Nanobody replacements against a bacterial DUF493 domain-containing protein

Target, a bacterial DUF493 domain-containing protein: MNKENNINKAPNPEEFYKKLHTQLEDHHNFPEDYTFKFIIENNPSLLTDIYKVFDETKNTFSTRESSNGKYISCTIVAFVLDAEHVIRLYKETAKIDGVIML

Starting nanobody, numbered sequentially along the chain: QVQLVESGGGLVQAGGSLRLSCAASRRNVLFGVVAWFRQAPGKEREFVAKIEVVSGATTYGDSVKGRFTISRDNAEYLVYLQMDSLKPEDTAVYYCAARRFANDYTEEEFFAYWGQGTQVTVSS

All structures and binding outcomes here are computed predictions, with no affinity measurements behind them.

The first mutant is Phe111Ser, in the binder's CDR3, where the phenylalanine only grazes target Leu102. Following this replacement, the binder is predicted to bind more weakly. The mutant has no reliable placement on the target. So light a contact hardly explains the loss, and the ring may instead support the loop's shape.

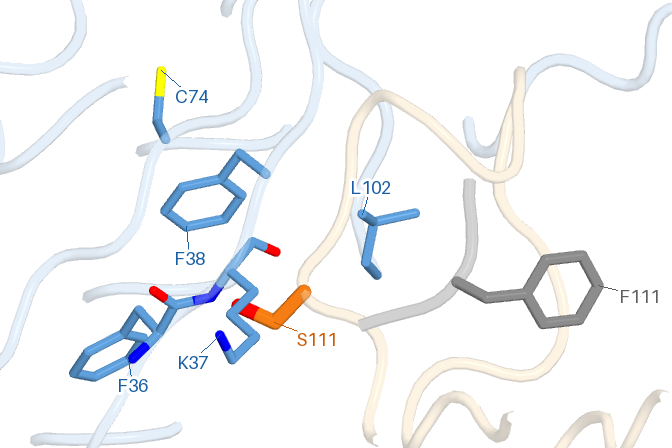
Phe111Ser laid onto the earlier pose near target Lys37 and Leu102, with the old side chain gray, the new one orange and target residues blue. Throughout, dashed lines are the polar contacts of just the one model drawn; the text goes by what most predictions agree on, which may be fewer bonds.

Arg100Lys + Phe101Lys also lies in CDR3. Arg100 makes a backbone-to-backbone hydrogen bond with target Leu102, while Phe101 rests against target Phe16, Tyr90, Met101 and Leu102. The pair seems to hurt predicted binding. No dependable complex emerges. A charge in place of the ring probably suits that hydrophobic patch poorly, though the two replacements are not separated here.

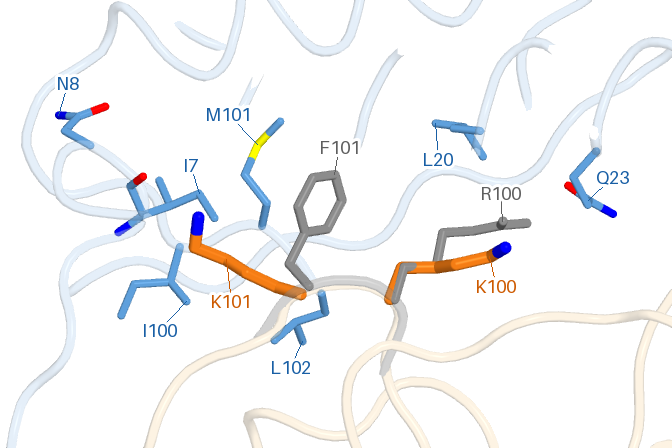
Arg100Lys + Phe101Lys laid onto the earlier pose, near target Leu20, Met101 and Leu102.

Tyr105Ala + Tyr113Glu replaces CDR3 tyrosines that lie against target Ile100 and Lys37, respectively. When the pair is modeled, the complex is destabilized. Its arrangement is uncertain, so no new contacts can be read. Losing aromatic surface over the target's strands is a plausible cause, but either replacement could be responsible.

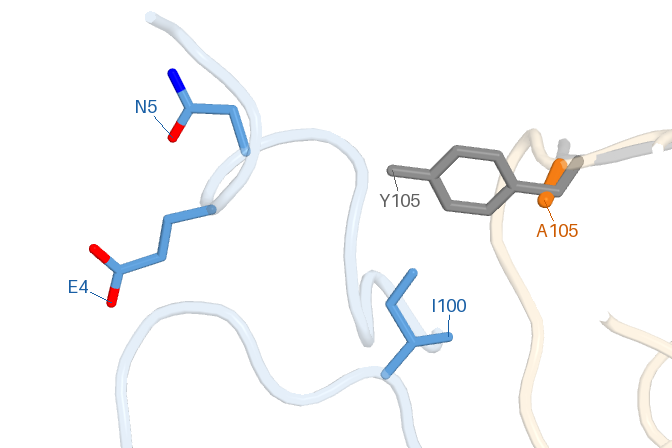
Tyr105Ala with target Glu4, Asn5 and Ile100.

Arg100Leu changes only the residue whose backbone bonds to target Leu102. Checked in silico, it looks like an upgrade and becomes the working design. Leu100 lightly brushes target Phe16, Tyr34, Tyr90 and Leu102, and binder Leu30 gains a backbone hydrogen bond to target Gln23. The new contacts are faint, so the benefit may come from taking a charge out of hydrophobic surroundings.

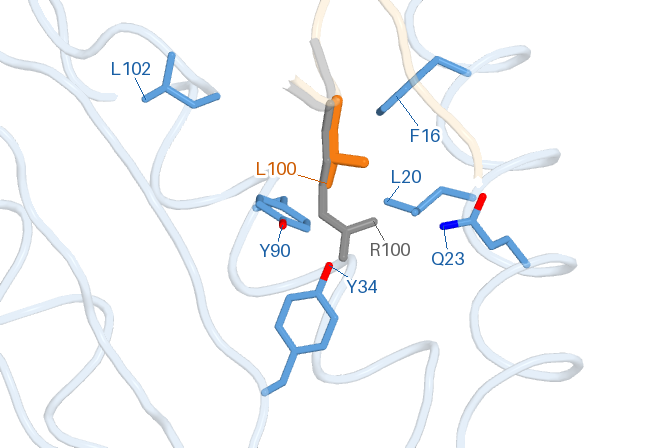
Arg100Leu among target Phe16, Tyr34, Tyr90 and Leu102.

Phe101Arg replaces a ring that now touches target Phe16, Tyr17, Tyr90, Met101 and Leu102. Predicted binding goes down. Arginine keeps only target Phe16 and Met101. Binder Leu100 picks up target Met101, while binder Leu30 loses target Leu20. A flexible, charged chain apparently cannot fill this aromatic pocket as a flat ring does.

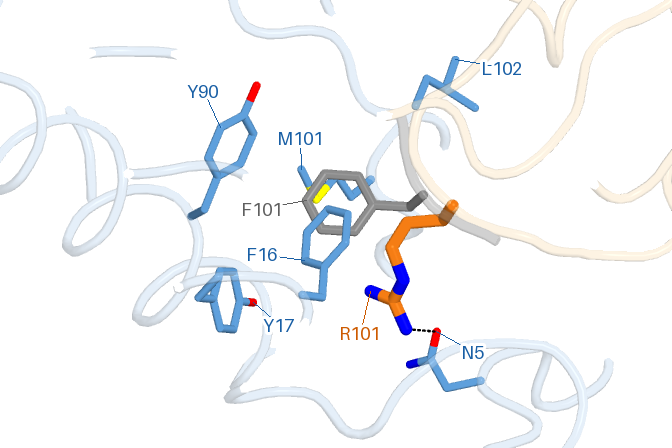
Phe101Arg among target Phe16, Tyr17, Tyr90 and Met101.

Glu109Gln removes a CDR3 charge beside Ser66, in a target loop. Following this replacement, the binder is expected to bind about as strongly as before. Glutamine leans on target Ile39 instead, and binder Leu30 loses target Leu20. The charge appears dispensable, and the working design keeps Glu109.

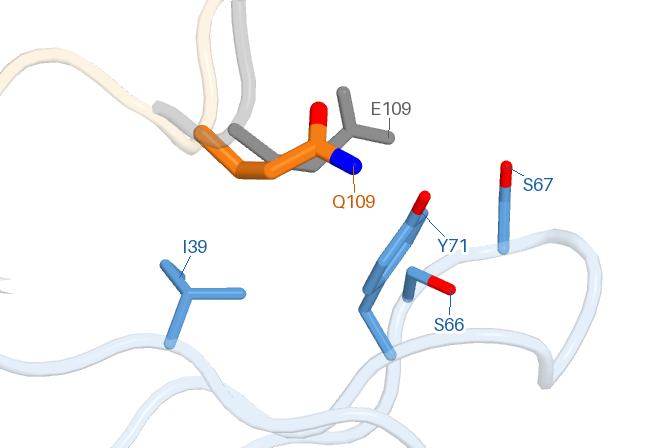
Glu109Gln near target Ile39 and Ser66.

Asn103Trp + Ala112Trp enlarges two CDR3 residues. Asn103 skims target Ile100 and Met101, while Ala112 fits against target Lys37 and Leu102 and hydrogen-bonds to that lysine through its backbone. In the model, the pair seems to hurt binding. Trp103 reaches target Glu4, Asn5, Asn6 and Ile100 and bonds to the backbone of target Met101. Trp112 meets target Thr35 and Lys37 but gives up the hydrogen bond and target Leu102. Binder Leu100 gains contacts, while binder Phe101 loses target Tyr17. The bulk may displace a well-seated loop, although neither tryptophan can be singled out.

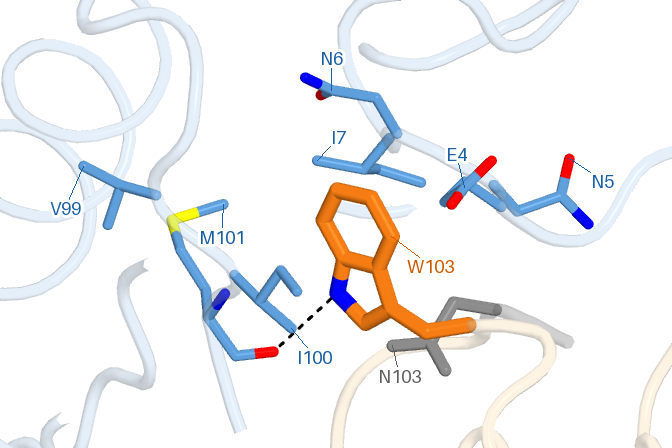
Asn103Trp with target Glu4, Asn5, Asn6, Ile100 and Met101.

Asn103Arg changes that same lightly engaged asparagine alone. When it is modeled, the complex is destabilized. Arginine merely brushes target Ile100. In CDR1, binder Val29 gains target Gln23, but Leu30 loses target Phe16 and Leu20. The long cation finds no partner and may disturb how the binder sits.

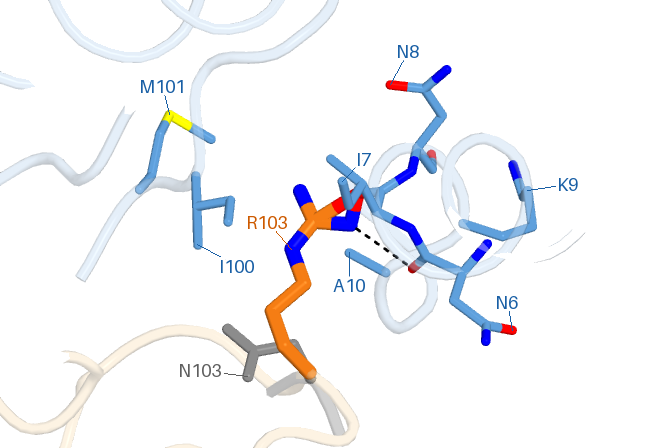
Asn103Arg near target Asn6, Lys9, Ile100 and Met101.

Leu100Arg + Tyr105Pro replaces the leucine at the edge of the target's hydrophobic patch and the tyrosine on target Ile100. Checked in silico, it looks like a large downgrade. The binder cannot be placed with confidence. Restoring arginine undoes an earlier gain, and proline may add to the damage by removing a ring and constraining the CDR3 backbone.

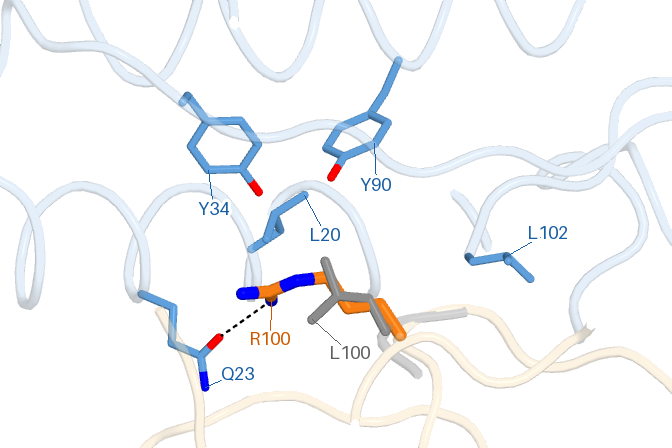
Leu100Arg near target Leu20, Tyr34, Tyr90 and Leu102.

Phe101Lys, this time alone, replaces the ring in the pocket formed by target Phe16, Tyr17, Tyr90, Met101 and Leu102. Computed binding goes down. The binder shifts position, and its Leu100 gains target Met101. Like arginine, lysine retains only target Phe16 and Met101, which supports the idea that this pocket prefers a hydrophobic ring to a cation.

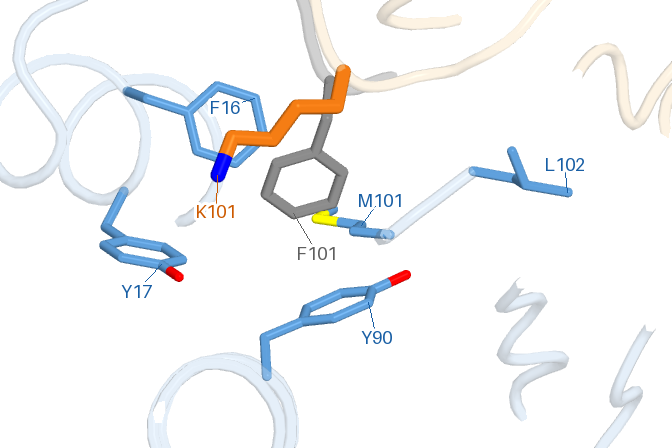
Phe101Lys among target Phe16, Tyr17, Tyr90 and Met101.

Leu30Phe lies in CDR1, where leucine contacts Phe16, Lys19, Leu20 and Gln23 along a target helix and bonds to Gln23 through its backbone. Following this replacement, the binder is predicted to bind far more strongly, and the mutant becomes the working design. Phenylalanine keeps the same partners. Binder Val29 gains target His27, binder Leu100 gains target Leu20, and binder Asn103 bonds to the backbone of target Met101. The broader ring probably covers the helix face better and settles both loops.

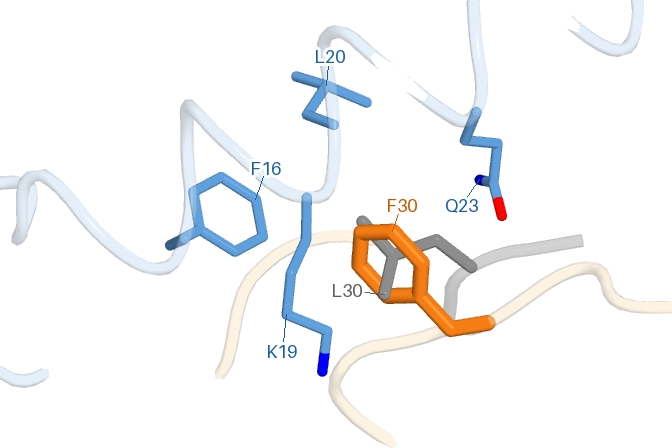
Leu30Phe against target Phe16, Lys19, Leu20 and Gln23.

Asp104Leu replaces a CDR3 aspartate that forms a salt bridge with target Lys9. It seems to hurt predicted binding. Leucine finds no lasting contact, and the Asn103 hydrogen bond disappears, although binder Ala112 regains its backbone bond to target Lys37. A greasy side chain is probably a poor match for this polar spot.

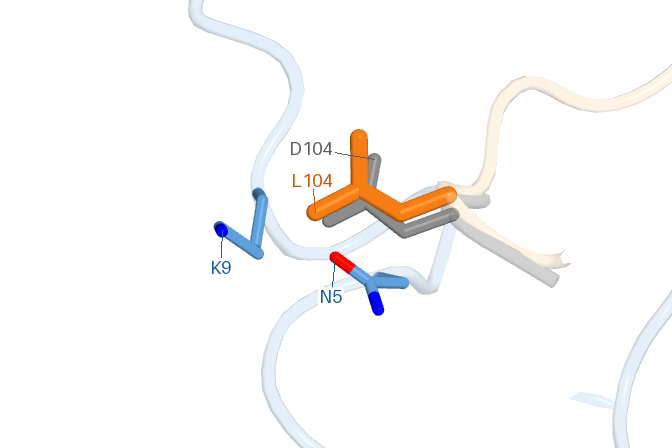
Asp104Leu near target Asn5 and Lys9.

Tyr105Phe removes the hydroxyl from the ring lying on target Ile100. When it is modeled, the complex is essentially unaffected. Phenylalanine keeps that contact and adds target Ile7, while binder Leu100 loses target Leu20 and Asn103 loses its hydrogen bond. The hydroxyl appears unnecessary, but the working design retains tyrosine.

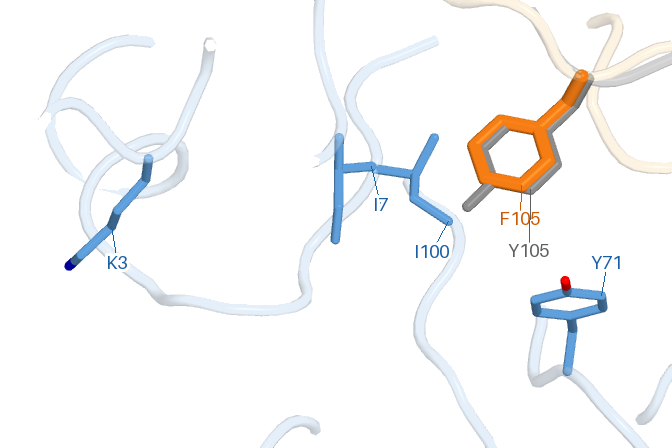
Tyr105Phe with target Ile7 and Ile100.

Val29Leu + Phe101Arg changes the CDR1 valine against target Gln23 and His27 together with the ring in the aromatic pocket. Checked in silico, it looks like a major downgrade. Leu29 keeps the valine's partners, whereas Arg101 again holds only target Phe16 and Met101. Binder Leu100 moves from target Leu20 toward target Met101 and Leu102. Arginine is the likelier cause, having been unfavorable alone, but a contribution from Leu29 cannot be excluded.

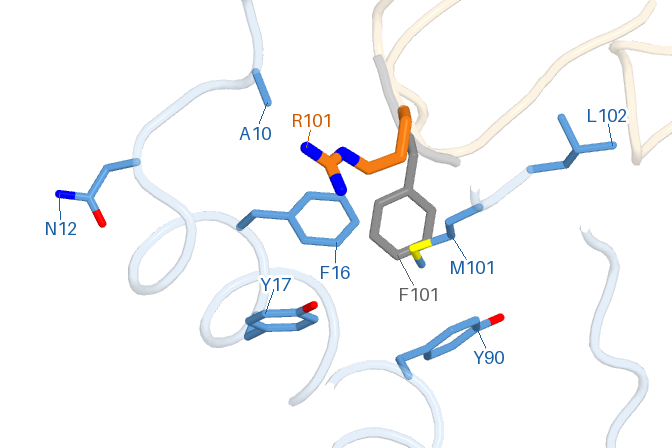
Phe101Arg with target Phe16, Tyr17, Tyr90 and Met101.

Ala102Pro changes a CDR3 residue that has no persistent target contact. Predicted binding stays put. Proline touches target Ile7 and Phe16, and binder Asn103 and Ala112 gain contacts, but the Asn103 hydrogen bond and the Asp104 salt bridge are lost. Gains and losses may cancel, and alanine stays.

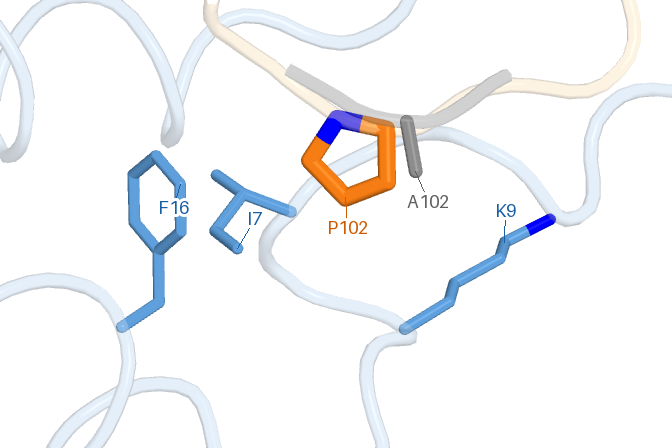
Ala102Pro near target Ile7, Lys9 and Phe16.

Val53Thr + Val54Ser makes two CDR2 residues polar, and neither valine touches the target steadily. Following these replacements, the binder is predicted to bind more strongly, and both enter the working design. The new residues make no steady contact either. Binder Asp104 trades its salt bridge with target Lys9 for a hydrogen bond to target Asn6, and Asn103 loses its hydrogen bond. The contacts do not explain the gain, and neither replacement can be credited alone.

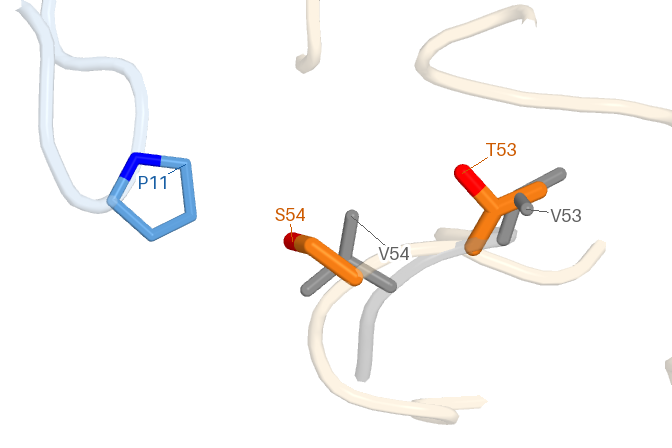
Val53Thr + Val54Ser, shown with target Pro11.

Phe30Leu returns leucine to the position where the ring covers target Phe16, Lys19, Leu20 and Gln23. The reversion seems to hurt modeled binding. Only the backbone bond to target Gln23 survives. Binder Leu100 also loses target Leu20, although binder Phe101 regains target Leu102. This agrees with the earlier inference that the helix face suits the larger ring.

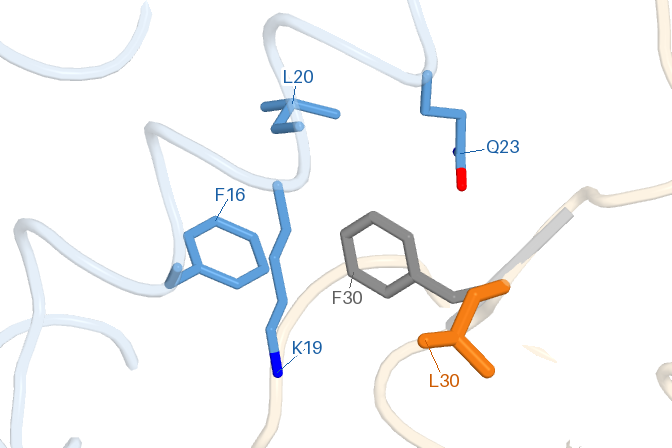
Phe30Leu beside target Phe16, Lys19, Leu20 and Gln23.

Asp104Ser + Tyr105Arg replaces the aspartate bonded to target Asn6 and the tyrosine against target Lys3 and Ile100. When the pair is modeled, the complex is about as stable as before, and neither replacement is kept. Serine has no steady partner, while arginine hydrogen-bonds to target Tyr71. That bond may offset the lost contacts. The result also suggests that Asp104Leu suffered from more than the missing acid.

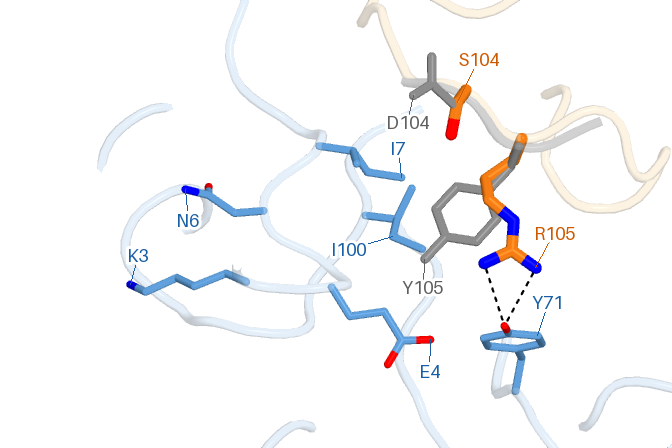
Asp104Ser + Tyr105Arg near target Lys3, Asn6, Tyr71 and Ile100.

Asn103His replaces an asparagine in faint contact with target Asn6, Ile100 and Met101. Checked in silico, it looks like a wash, so asparagine stays. Histidine rests on target Ile100 and bonds to the backbone of target Met101, and binder Phe101 regains target Leu102. A compact polar ring seems tolerated here, but its added contacts bring no predicted benefit.

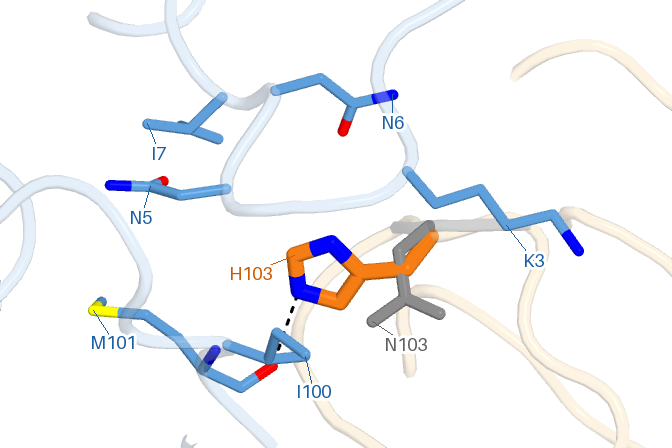
Asn103His with target Asn6, Ile100 and Met101.

The best design overall carries Leu30Phe + Val53Thr + Val54Ser + Arg100Leu. It is predicted to bind far better than the starting nanobody, with a confidently modeled interface.

Final sequence: QVQLVESGGGLVQAGGSLRLSCAASRRNVFFGVVAWFRQAPGKEREFVAKIETSSGATTYGDSVKGRFTISRDNAEYLVYLQMDSLKPEDTAVYYCAARLFANDYTEEEFFAYWGQGTQVTVSS

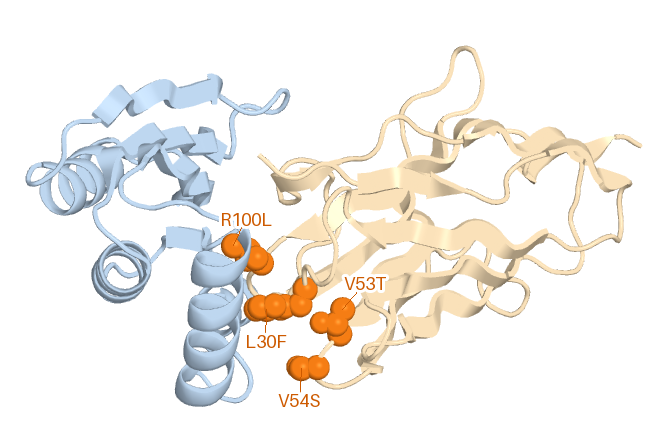
The whole final complex, with the target pale blue, the binder pale orange and side chains that differ from the start as orange spheres.

The predictions favor a binder that covers the hydrophobic surface around target Phe16 with aromatic rings. Binder Phe30 suits the helix face of target Phe16, Lys19, Leu20 and Gln23 better than leucine does, and binder Phe101 fills the pocket of target Phe16, Tyr17, Tyr90 and Met101. At binder position 100, beside target Leu20, leucine is preferred to arginine.

The final model also places binder Phe110 on target Ile39, Tyr71, Ile100 and Leu102, binder Arg99 and Ala112 on target Leu102, and binder Glu107 in a salt bridge with target Lys3. None of these is tested alone. Binder Phe111 is worth keeping despite its slight contact, and the polar pair at CDR2 positions 53 and 54 is favored for reasons that remain unclear. Binder positions 102, 105 and 109 accept some replacements without predicted gain, and compact polar residues appear suitable at 103 and 104.

The predictions argue against positive charge at binder positions 100 and 101, arginine at 103, leucine at 104, paired tryptophans at 103 and 112, and removing the rings at 105 and 113 together. Extra contacts or hydrogen bonds do not by themselves signal better predicted binding, and the clearest gain comes from a better-fitting ring on the target's helix.